Q: The target is FliW, a flagellar assembly protein from Micrococcales. Its sequence, which may be a single domain, is: MTAITFVTPPPGLDARRFELLAEDDDGVYTLAALDAPGVEMLVLTPTRWVPDYAPAIPAADLDRIGAGDEEPVLLVVANARHGAVSVNLVAPVLVHPDTGAAVQAILEGQGHELRRELAPA
The binder is a nanobody, and the starting template is: QVQLVESGGGLVQAGGSLRLSCAVSGRTSDIKGTGWFRQAPGKEREFVATISSSGRIPLYADSVKGRFTISRDTAKNMVFLQMNSLKIEDTALYYCAVSRKGFLLYAFYPEGYDYWGQGTQVTVSS

Folding the sequences together gives this model.
């Protein structure tokens, strides 16, 4: 169980403090709000699920979580729609690896997919 | 090595509710998810809903989202499907199934499920 604290609440949510709960599948987590029961997000590690994802992280977003020139942990939000699971590559969650401070960045102008479907093998 | 027993089917008027139960027994330690599929006469088996072994990740077919709720009692190895606002087109034989495969990629497909129950009939009348 890893504590994550958003500097500002993720868009559309009224919660800042979350716990990251590991699922059975590798690189799959539930991000569950500590102060708002029932507020949860499904998040995936892109290194496992979207290995070609290489976003340019704005320095401003790194500064917001206090990362400076350290590399953040990236998580992408997953949704189930239309009989498939897809991930939002436009708005990754950035997590400081030591403090758990987090922000959901909006990566304008990089050409990323808002809904990238995960393909069965 | 896994036994699945469905219950809770029956006859109900449109707009009504039913709760299906699936009792899972045998070797359960490597189950990744437990789900419900349905089959109407002359049609292929159709995904309805599934839930991860943790109970935290429910997935639904678009046709039932907002009307059906899947849940898991981990201590009893029971999975439930609460079906509200039932429609005539929900009439089908409902099957419980378990998967030992990866959950996210295989959850929507019958081929992702390794063990199946015998089914319980749900009939929705006008």
């Amino acid at each position: 169980m890893t504590a994550i604290t958003f500097v500002t609440p993720p868009p559309g949510l009224d919660a800042r403090r979350f716990e990251l709960l590991a699922e059975d599948d590798d690189g799959v987590y539930t991000l569950a709000a500590l102060d708002a029961p029932g507020v949860e997000m499904l998040v995936l590690t892109p290194t496992r699920w979207v290995p070609d994802y290489a976003p340019a992280i704005p320095a401003a977003d790194l500064d917001r979580i206090g990362a400076g020139d350290e590399e953040p942990v990236l998580l992408v939000v997953a949704n189930a729609r239309h009989g498939a699971v897809s991930v939002n590559l436009v708005a990754p969650v950035l997590v400081h690896p030591d403090t758990g401070a987090a922000v959901q960045a909006i990566l304008e102008g990089q050409g990323h997919e808002l809904r990238r479907e995960l393909a069965p093998a | 090595q896994v036994q699945l027993v469905e219950s809770g089917g029956g006859l109900v008027q449109a707009g009504g509710s039913l709760r299906l139960s699936c009792a899972v027994s045998g070797r359960t330690s490597d189950i990744k998810g437990t789900g419900w599929f349905r089959q109407a006469p002359g049609k292929e088996r159709e995904f309805v809903a599934t839930i991860s072994s943790s109970g935290r990740i429910p997935l639904y077919a678009d046709s039932v989202k907002g009307r059906f709720t899947i849940s898991r009692d981990t201590a009893k190895n029971m999975v439930f499907l609460q079906m509200n606002s039932l429609k005539i087109e929900d009439t089908a034989l409902y099957y419980c199934a378990v998967s030992r495969k990866g959950f996210l990629l295989y959850a929507f497909y019958p081929e992702g499920y390794d063990y199946w129950g015998q089914g319980t009939q749900v009939t929705v009348s006008s």
Which parts of the two proteins meet?

A: The target offers an acidic loop (E23, D24, D25), a greasy patch (V28, L42, L44, W49), a loop with H82 and G83, and a stretch near its C-terminus (L118, A119, P120). The binder meets them mostly through CDR2 and CDR3. Poses and outcomes alike are computed, not measured: each effect reported here rests on how a structure prediction model scores the interface.

Q: Start with a double mutant, R56K/Y106F. In CDR2, binder R56 forms a salt bridge with target E23, its side chain H-bonds to the backbone of A22, and it packs against L21, E23 and T30. In CDR3, Y106 only grazes target A121. What happens?

A: The mutant ranks far worse, so the template stays unchanged. The model no longer settles on a trustworthy pose, which leaves no new contacts to read. K56 keeps the positive charge but lacks arginine's broad, multi-bonding head group, a possible reason for the loss. With two edits made together, the blame can't be assigned to either.

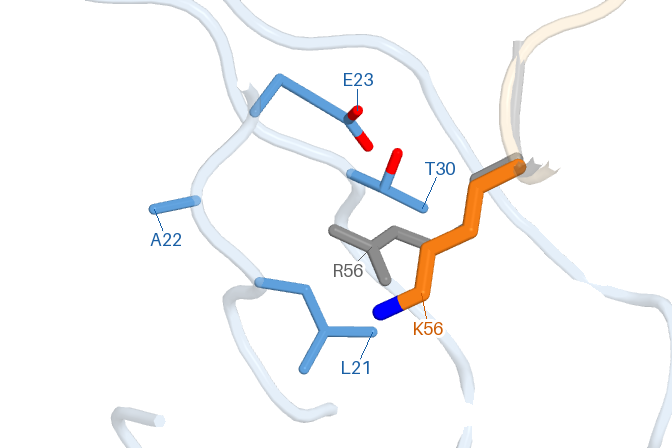
Close-up of R56K laid onto the earlier design's pose, with the old side chain gray, the new one orange and target residues L21, A22, E23 and T30 blue. Each close-up shows one of several predicted models, with close polar atoms joined by dashes; a bond that most other predictions lack is treated as absent in the text.

Q: Next is F103L in CDR3. F103 reaches target D25 through a backbone H-bond. Does the side chain matter?

A: The calculation sees almost no difference, and the template is kept. L103 retains only a light touch on D25, while binder K32 gains a salt bridge with that same residue and L104 adds packing on V85 and L118. Since F103's listed contact comes from its backbone, changing the side chain probably costs little directly.

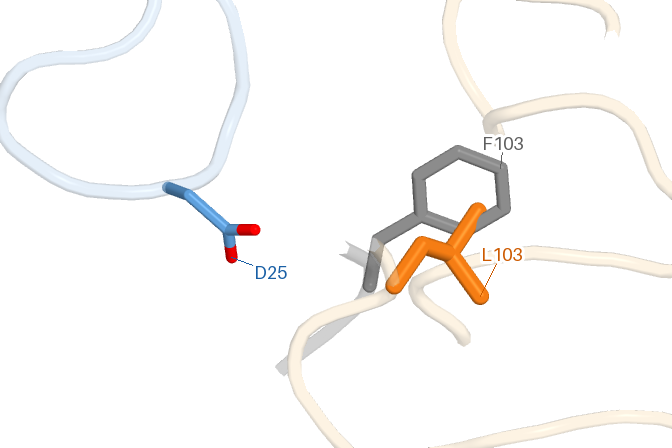
Close-up of F103L beside target residue D25.

Q: Now L105T, also in CDR3. L105 packs on target W49, L118, A119 and P120. How does a smaller, more polar residue fare?

A: Predicted binding is about level with the template, which is not replaced. T105 packs on P120 and A121 instead, giving up W49, L118 and A119. Binder L59 newly packs on V85, which may offset some of the lost greasy contact.

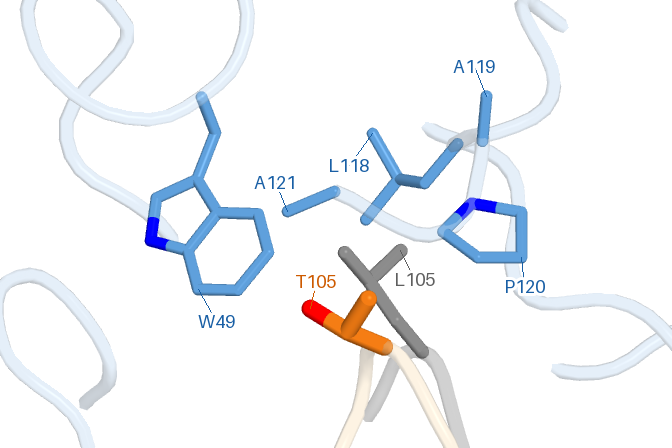
Close-up of L105T with target residues W49, L118, A119, P120 and A121.

Q: F108Y adds a hydroxyl to a CDR3 ring that packs on target G83, A84 and V85. What does the calculation say?

A: It neither favors nor disfavors the edit to any real degree, so F108 remains in the template. Y108 still packs on G83 and A84 but loses V85, while binder D62 gains packing on H82. Both side chains are aromatic, which may be why the swap is tolerated.

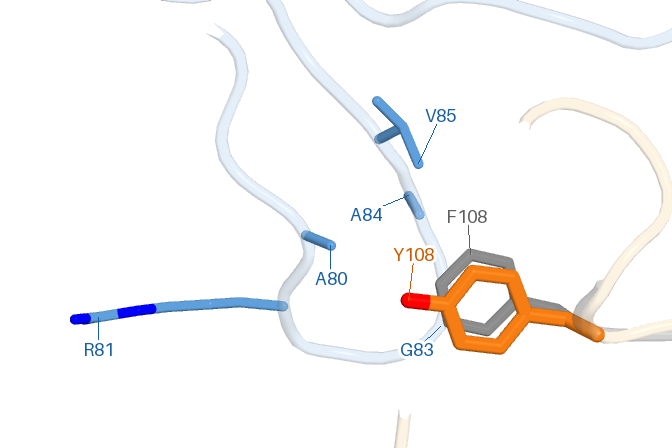
Close-up of F108Y with target residues A80, R81, G83, A84 and V85.

Q: Back to CDR2 for R56W, made alone. R56 still has its salt bridge to target E23, its bond to the A22 backbone and its packing on L21, E23 and T30. Can a large aromatic take over?

A: W56 is strongly disfavored by the calculation, and the template keeps R56. Once again the model finds no pose it trusts. Tryptophan is bulky but uncharged, so it can't replace the salt bridge with the acidic E23; that is a likely part of the problem.

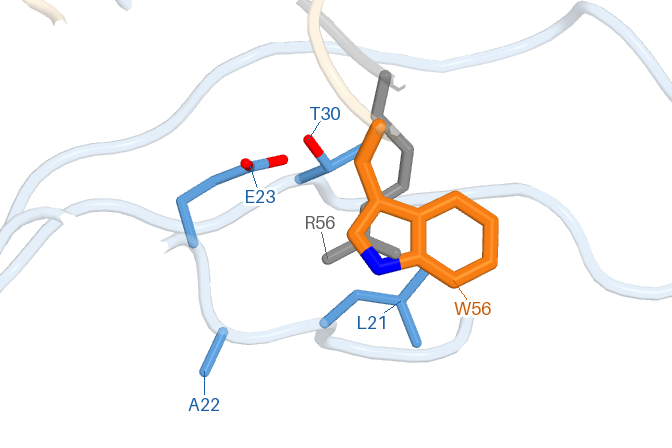
Close-up of R56W with target residues L21, A22, E23 and T30.

Q: S52G strips the side chain from a CDR2 serine that lightly touches target E23. What follows?

A: The mutant ranks about level, and the template carries on as before. G52 touches E23 just as lightly, but the pose shifts. S53 trades its bond with D24 for bonds to E23, K32 gains a salt bridge with D25, and R56 loses its A22 bond and its packing on E23. These gains and losses may roughly cancel.

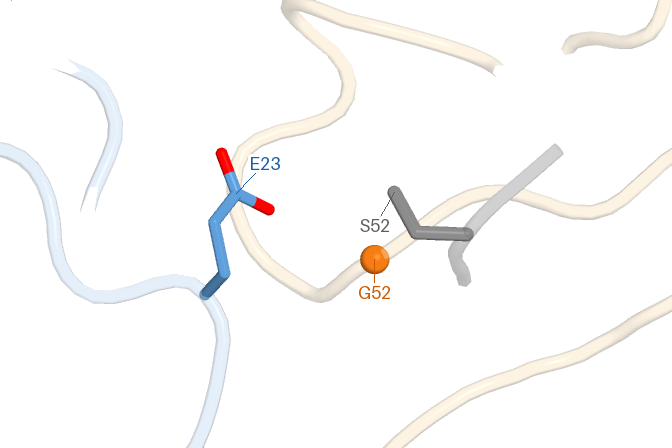
Close-up of S52G beside target residue E23.

Q: R56N/F108L changes two sites. R56 makes the E23 and A22 bonds and packs on L21, E23 and T30; F108 packs on target G83, A84 and V85. How does the pair rank?

A: Far worse than the template, which survives intact. No reliable pose emerges, so the replacement contacts are unknown. N56 is shorter and uncharged, so it can't form arginine's salt bridge, but L108 changes at the same time and the pair can't be untangled.

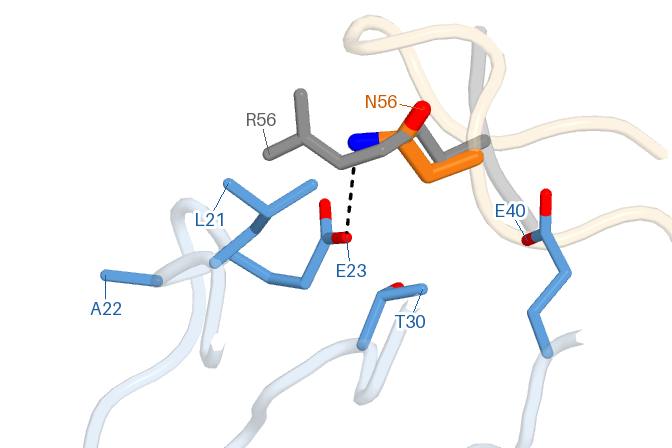
Close-up of R56N with target residues L21, A22, E23, T30 and E40.

Q: S52N returns to the serine that barely meets target E23, this time with a larger polar side chain. Is that any different?

A: This edit is predicted to stabilize the complex, and N52 joins the template. N52 now H-bonds to E23. Asparagine's longer, polar side chain plausibly reaches the acidic residue where serine only brushes it.

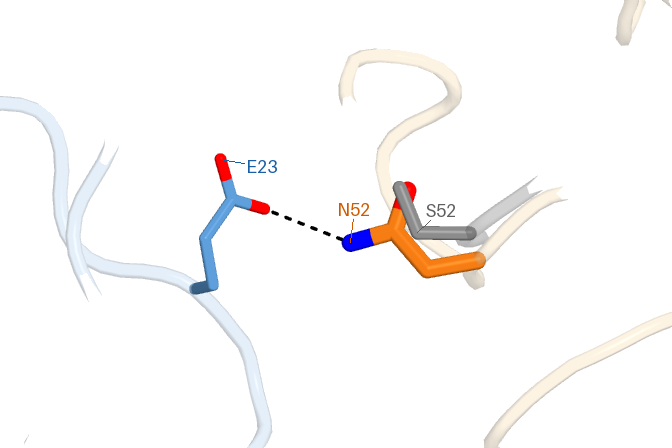
Close-up of S52N beside target residue E23.

Q: S54K/L105I pairs a CDR2 edit with a CDR3 edit. S54 H-bonds to target E23, and L105 packs on W49, L118, A119 and P120. What is the result?

A: The double mutant ranks worse, so neither edit is carried forward. K54 packs on E23 and bonds to the A22 backbone, and I105 keeps all of L105's partners. K32 also gains a salt bridge with D25, but the backbone bonds from F103 and L104 to D25 disappear, as does R56's packing on T30. Those losses may outweigh the gains, though which edit causes them is unclear.

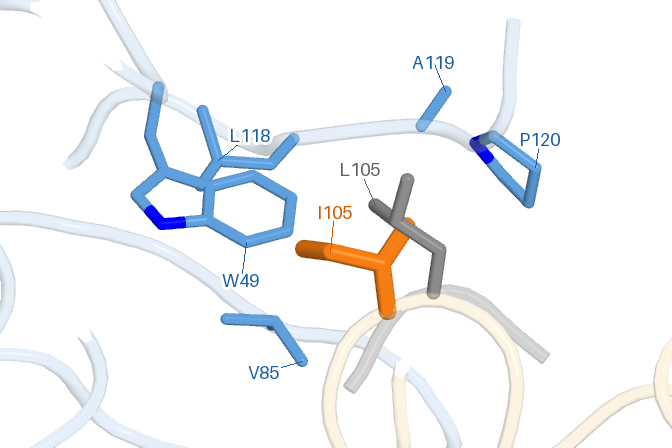
Close-up of L105I with target residues W49, V85, L118, A119 and P120.

Q: L104Y sits in the middle of CDR3. L104 packs on target V28, L44, W49 and V85, and its backbone bonds to D25. Can tyrosine fit there?

A: The edit is predicted to destabilize the complex severely, and L104 stays in the template. The model offers no dependable pose. Tyrosine is larger than leucine and carries a polar hydroxyl, a likely mismatch for this greasy patch.

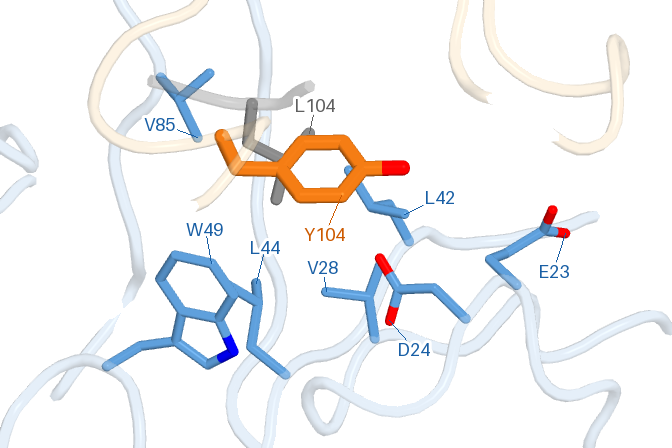
Close-up of L104Y with target residues E23, D24, V28, L42, L44, W49 and V85.

Q: P110V is in CDR3, but P110 has no steady contact with the target. Does the edit register?

A: Hardly: predicted binding is essentially unchanged, and the template keeps P110. V110 has no steady target contact either, which fits the flat result.

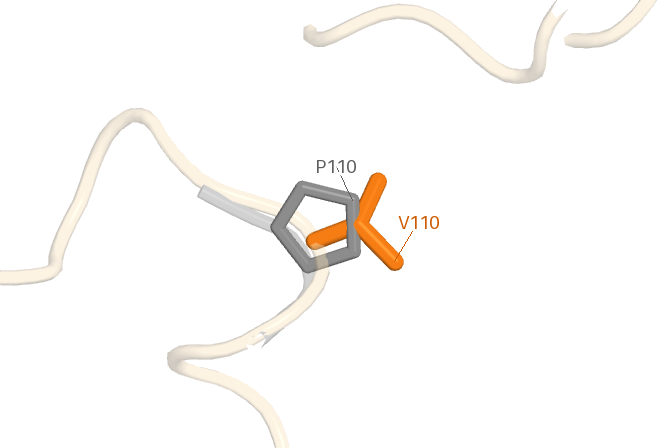
Close-up of P110V, with no target residue near enough to be drawn.

Q: G102I gives a side chain to a CDR3 glycine that only lightly touches target D25. What does it bring?

A: The mutant ranks better and becomes the template, now with N52 and I102. I102 lightly touches D25, R48 and W49, and D62 gains a bond to the H82 backbone. A greasy side chain near W49 is a plausible source of the benefit.

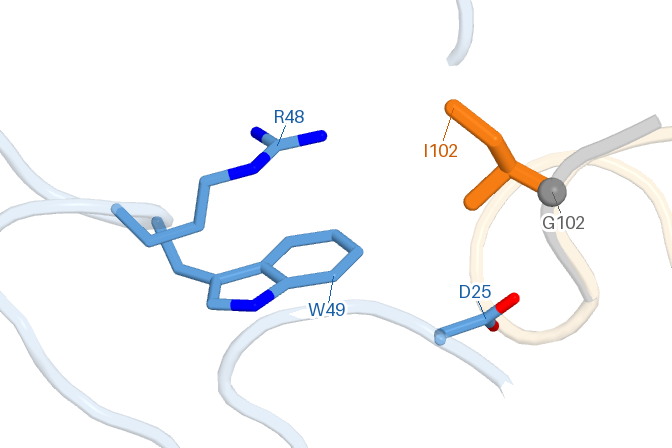
Close-up of G102I with target residues D25, R48 and W49.

Q: D30S removes a negative charge from CDR1, at a position without steady target contact. Is it neutral?

A: No, it is disfavored by the calculation, and D30 stays. S30 makes no steady target contact either. The one recorded change is that nearby K32 stops packing on target D24, so the effect may be indirect; the contacts explain little more.

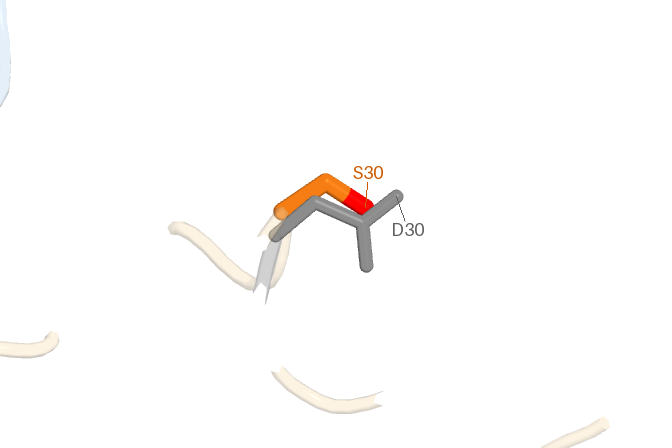
Close-up of D30S, with no target residue near enough to be drawn.

Q: L104I/Y106W changes two CDR3 residues. L104 packs on target V28, L42, L44 and W49 and bonds to D25 through its backbone; Y106 packs on P120. How does this pair do?

A: It is predicted to boost binding, and both edits enter the template. I104 keeps the D25 bond and the packing on V28, L44 and W49 but loses L42. W106 still packs on P120, while F108 loses V85. The contact list shows no clear gain, so the improvement goes unexplained, and it belongs to the pair.

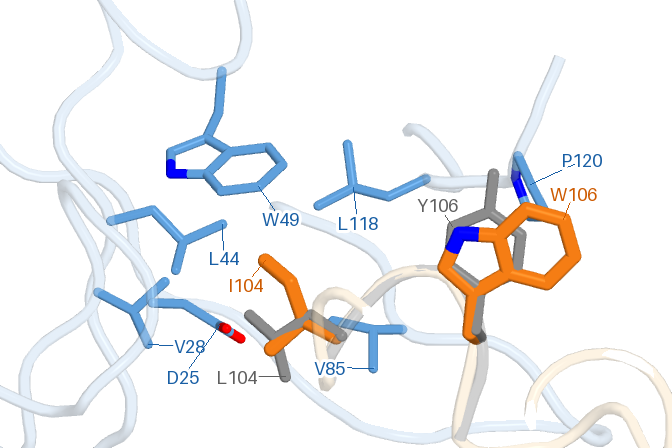
Close-up of L104I and Y106W with target residues D25, V28, L44, W49, V85, L118 and P120.

Q: L105F puts an aromatic ring where L105 packs on target W49, L118 and A119. Does the extra size help?

A: It is predicted to diminish binding, so L105 is retained. F105 actually packs on more residues, adding P120 and A121, and L59 gains A80, but K32 loses D24. Contact alone doesn't account for the drop; the larger ring may fit at some cost elsewhere.

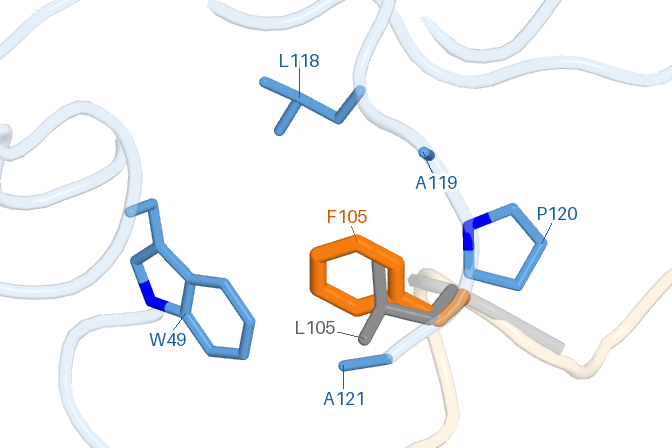
Close-up of L105F with target residues W49, L118, A119, P120 and A121.

Q: And R56F? R56 still bridges to target E23, bonds to the A22 backbone and packs on L21, E23 and T30.

A: F56 ranks far worse, and the template stands. As with W56, no credible pose appears. Phenylalanine offers greasy surface but no charge for E23, which probably counts against it.

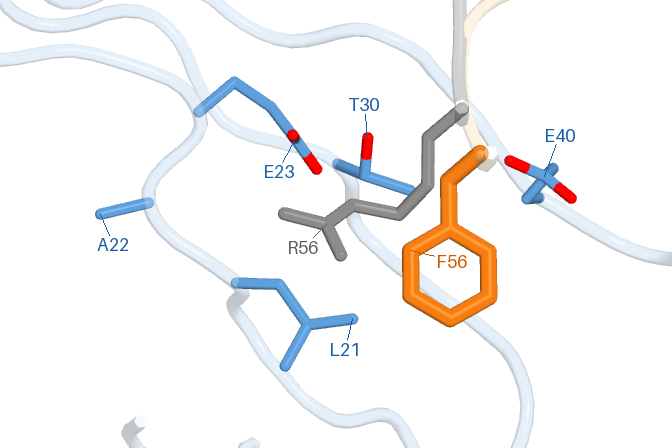
Close-up of R56F with target residues L21, A22, E23, T30 and E40.

Q: Which design comes out on top, then?

A: The template carrying S52N, G102I, L104I and Y106W, which ranks far better than the start: QVQLVESGGGLVQAGGSLRLSCAVSGRTSDIKGTGWFRQAPGKEREFVATINSSGRIPLYADSVKGRFTISRDTAKNMVFLQMNSLKIEDTALYYCAVSRKIFILWAFYPEGYDYWGQGTQVTVSS

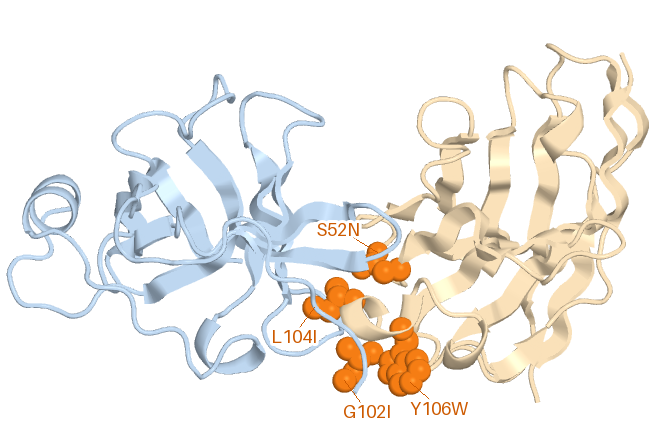
The whole complex, with the target pale blue, the binder pale orange and the side chains that differ from the start shown as orange spheres.

Q: What does this target want from a binder?

A: The predictions favor arginine at 56, facing the acidic E23. W and F each fail there alone, and K and N fail in company with other edits, so charge without arginine's shape may not be enough. At 52, they favor asparagine, a polar side chain able to bond with E23; serine and glycine rank alike below it.

Against the greasy patch, they favor isoleucine at 102 and a branched aliphatic residue at 104, where tyrosine is to be avoided. Isoleucine at 104 and tryptophan at 106 are supported only as a pair. At 105, leucine suits W49 and L118; threonine is tolerated in the starting design, phenylalanine ranks worse, and isoleucine is untested alone.

F103 and F108 have some freedom, since L103 and Y108 each change little, as does V110. Distance from the target is no guarantee of freedom, though: D30 is best kept.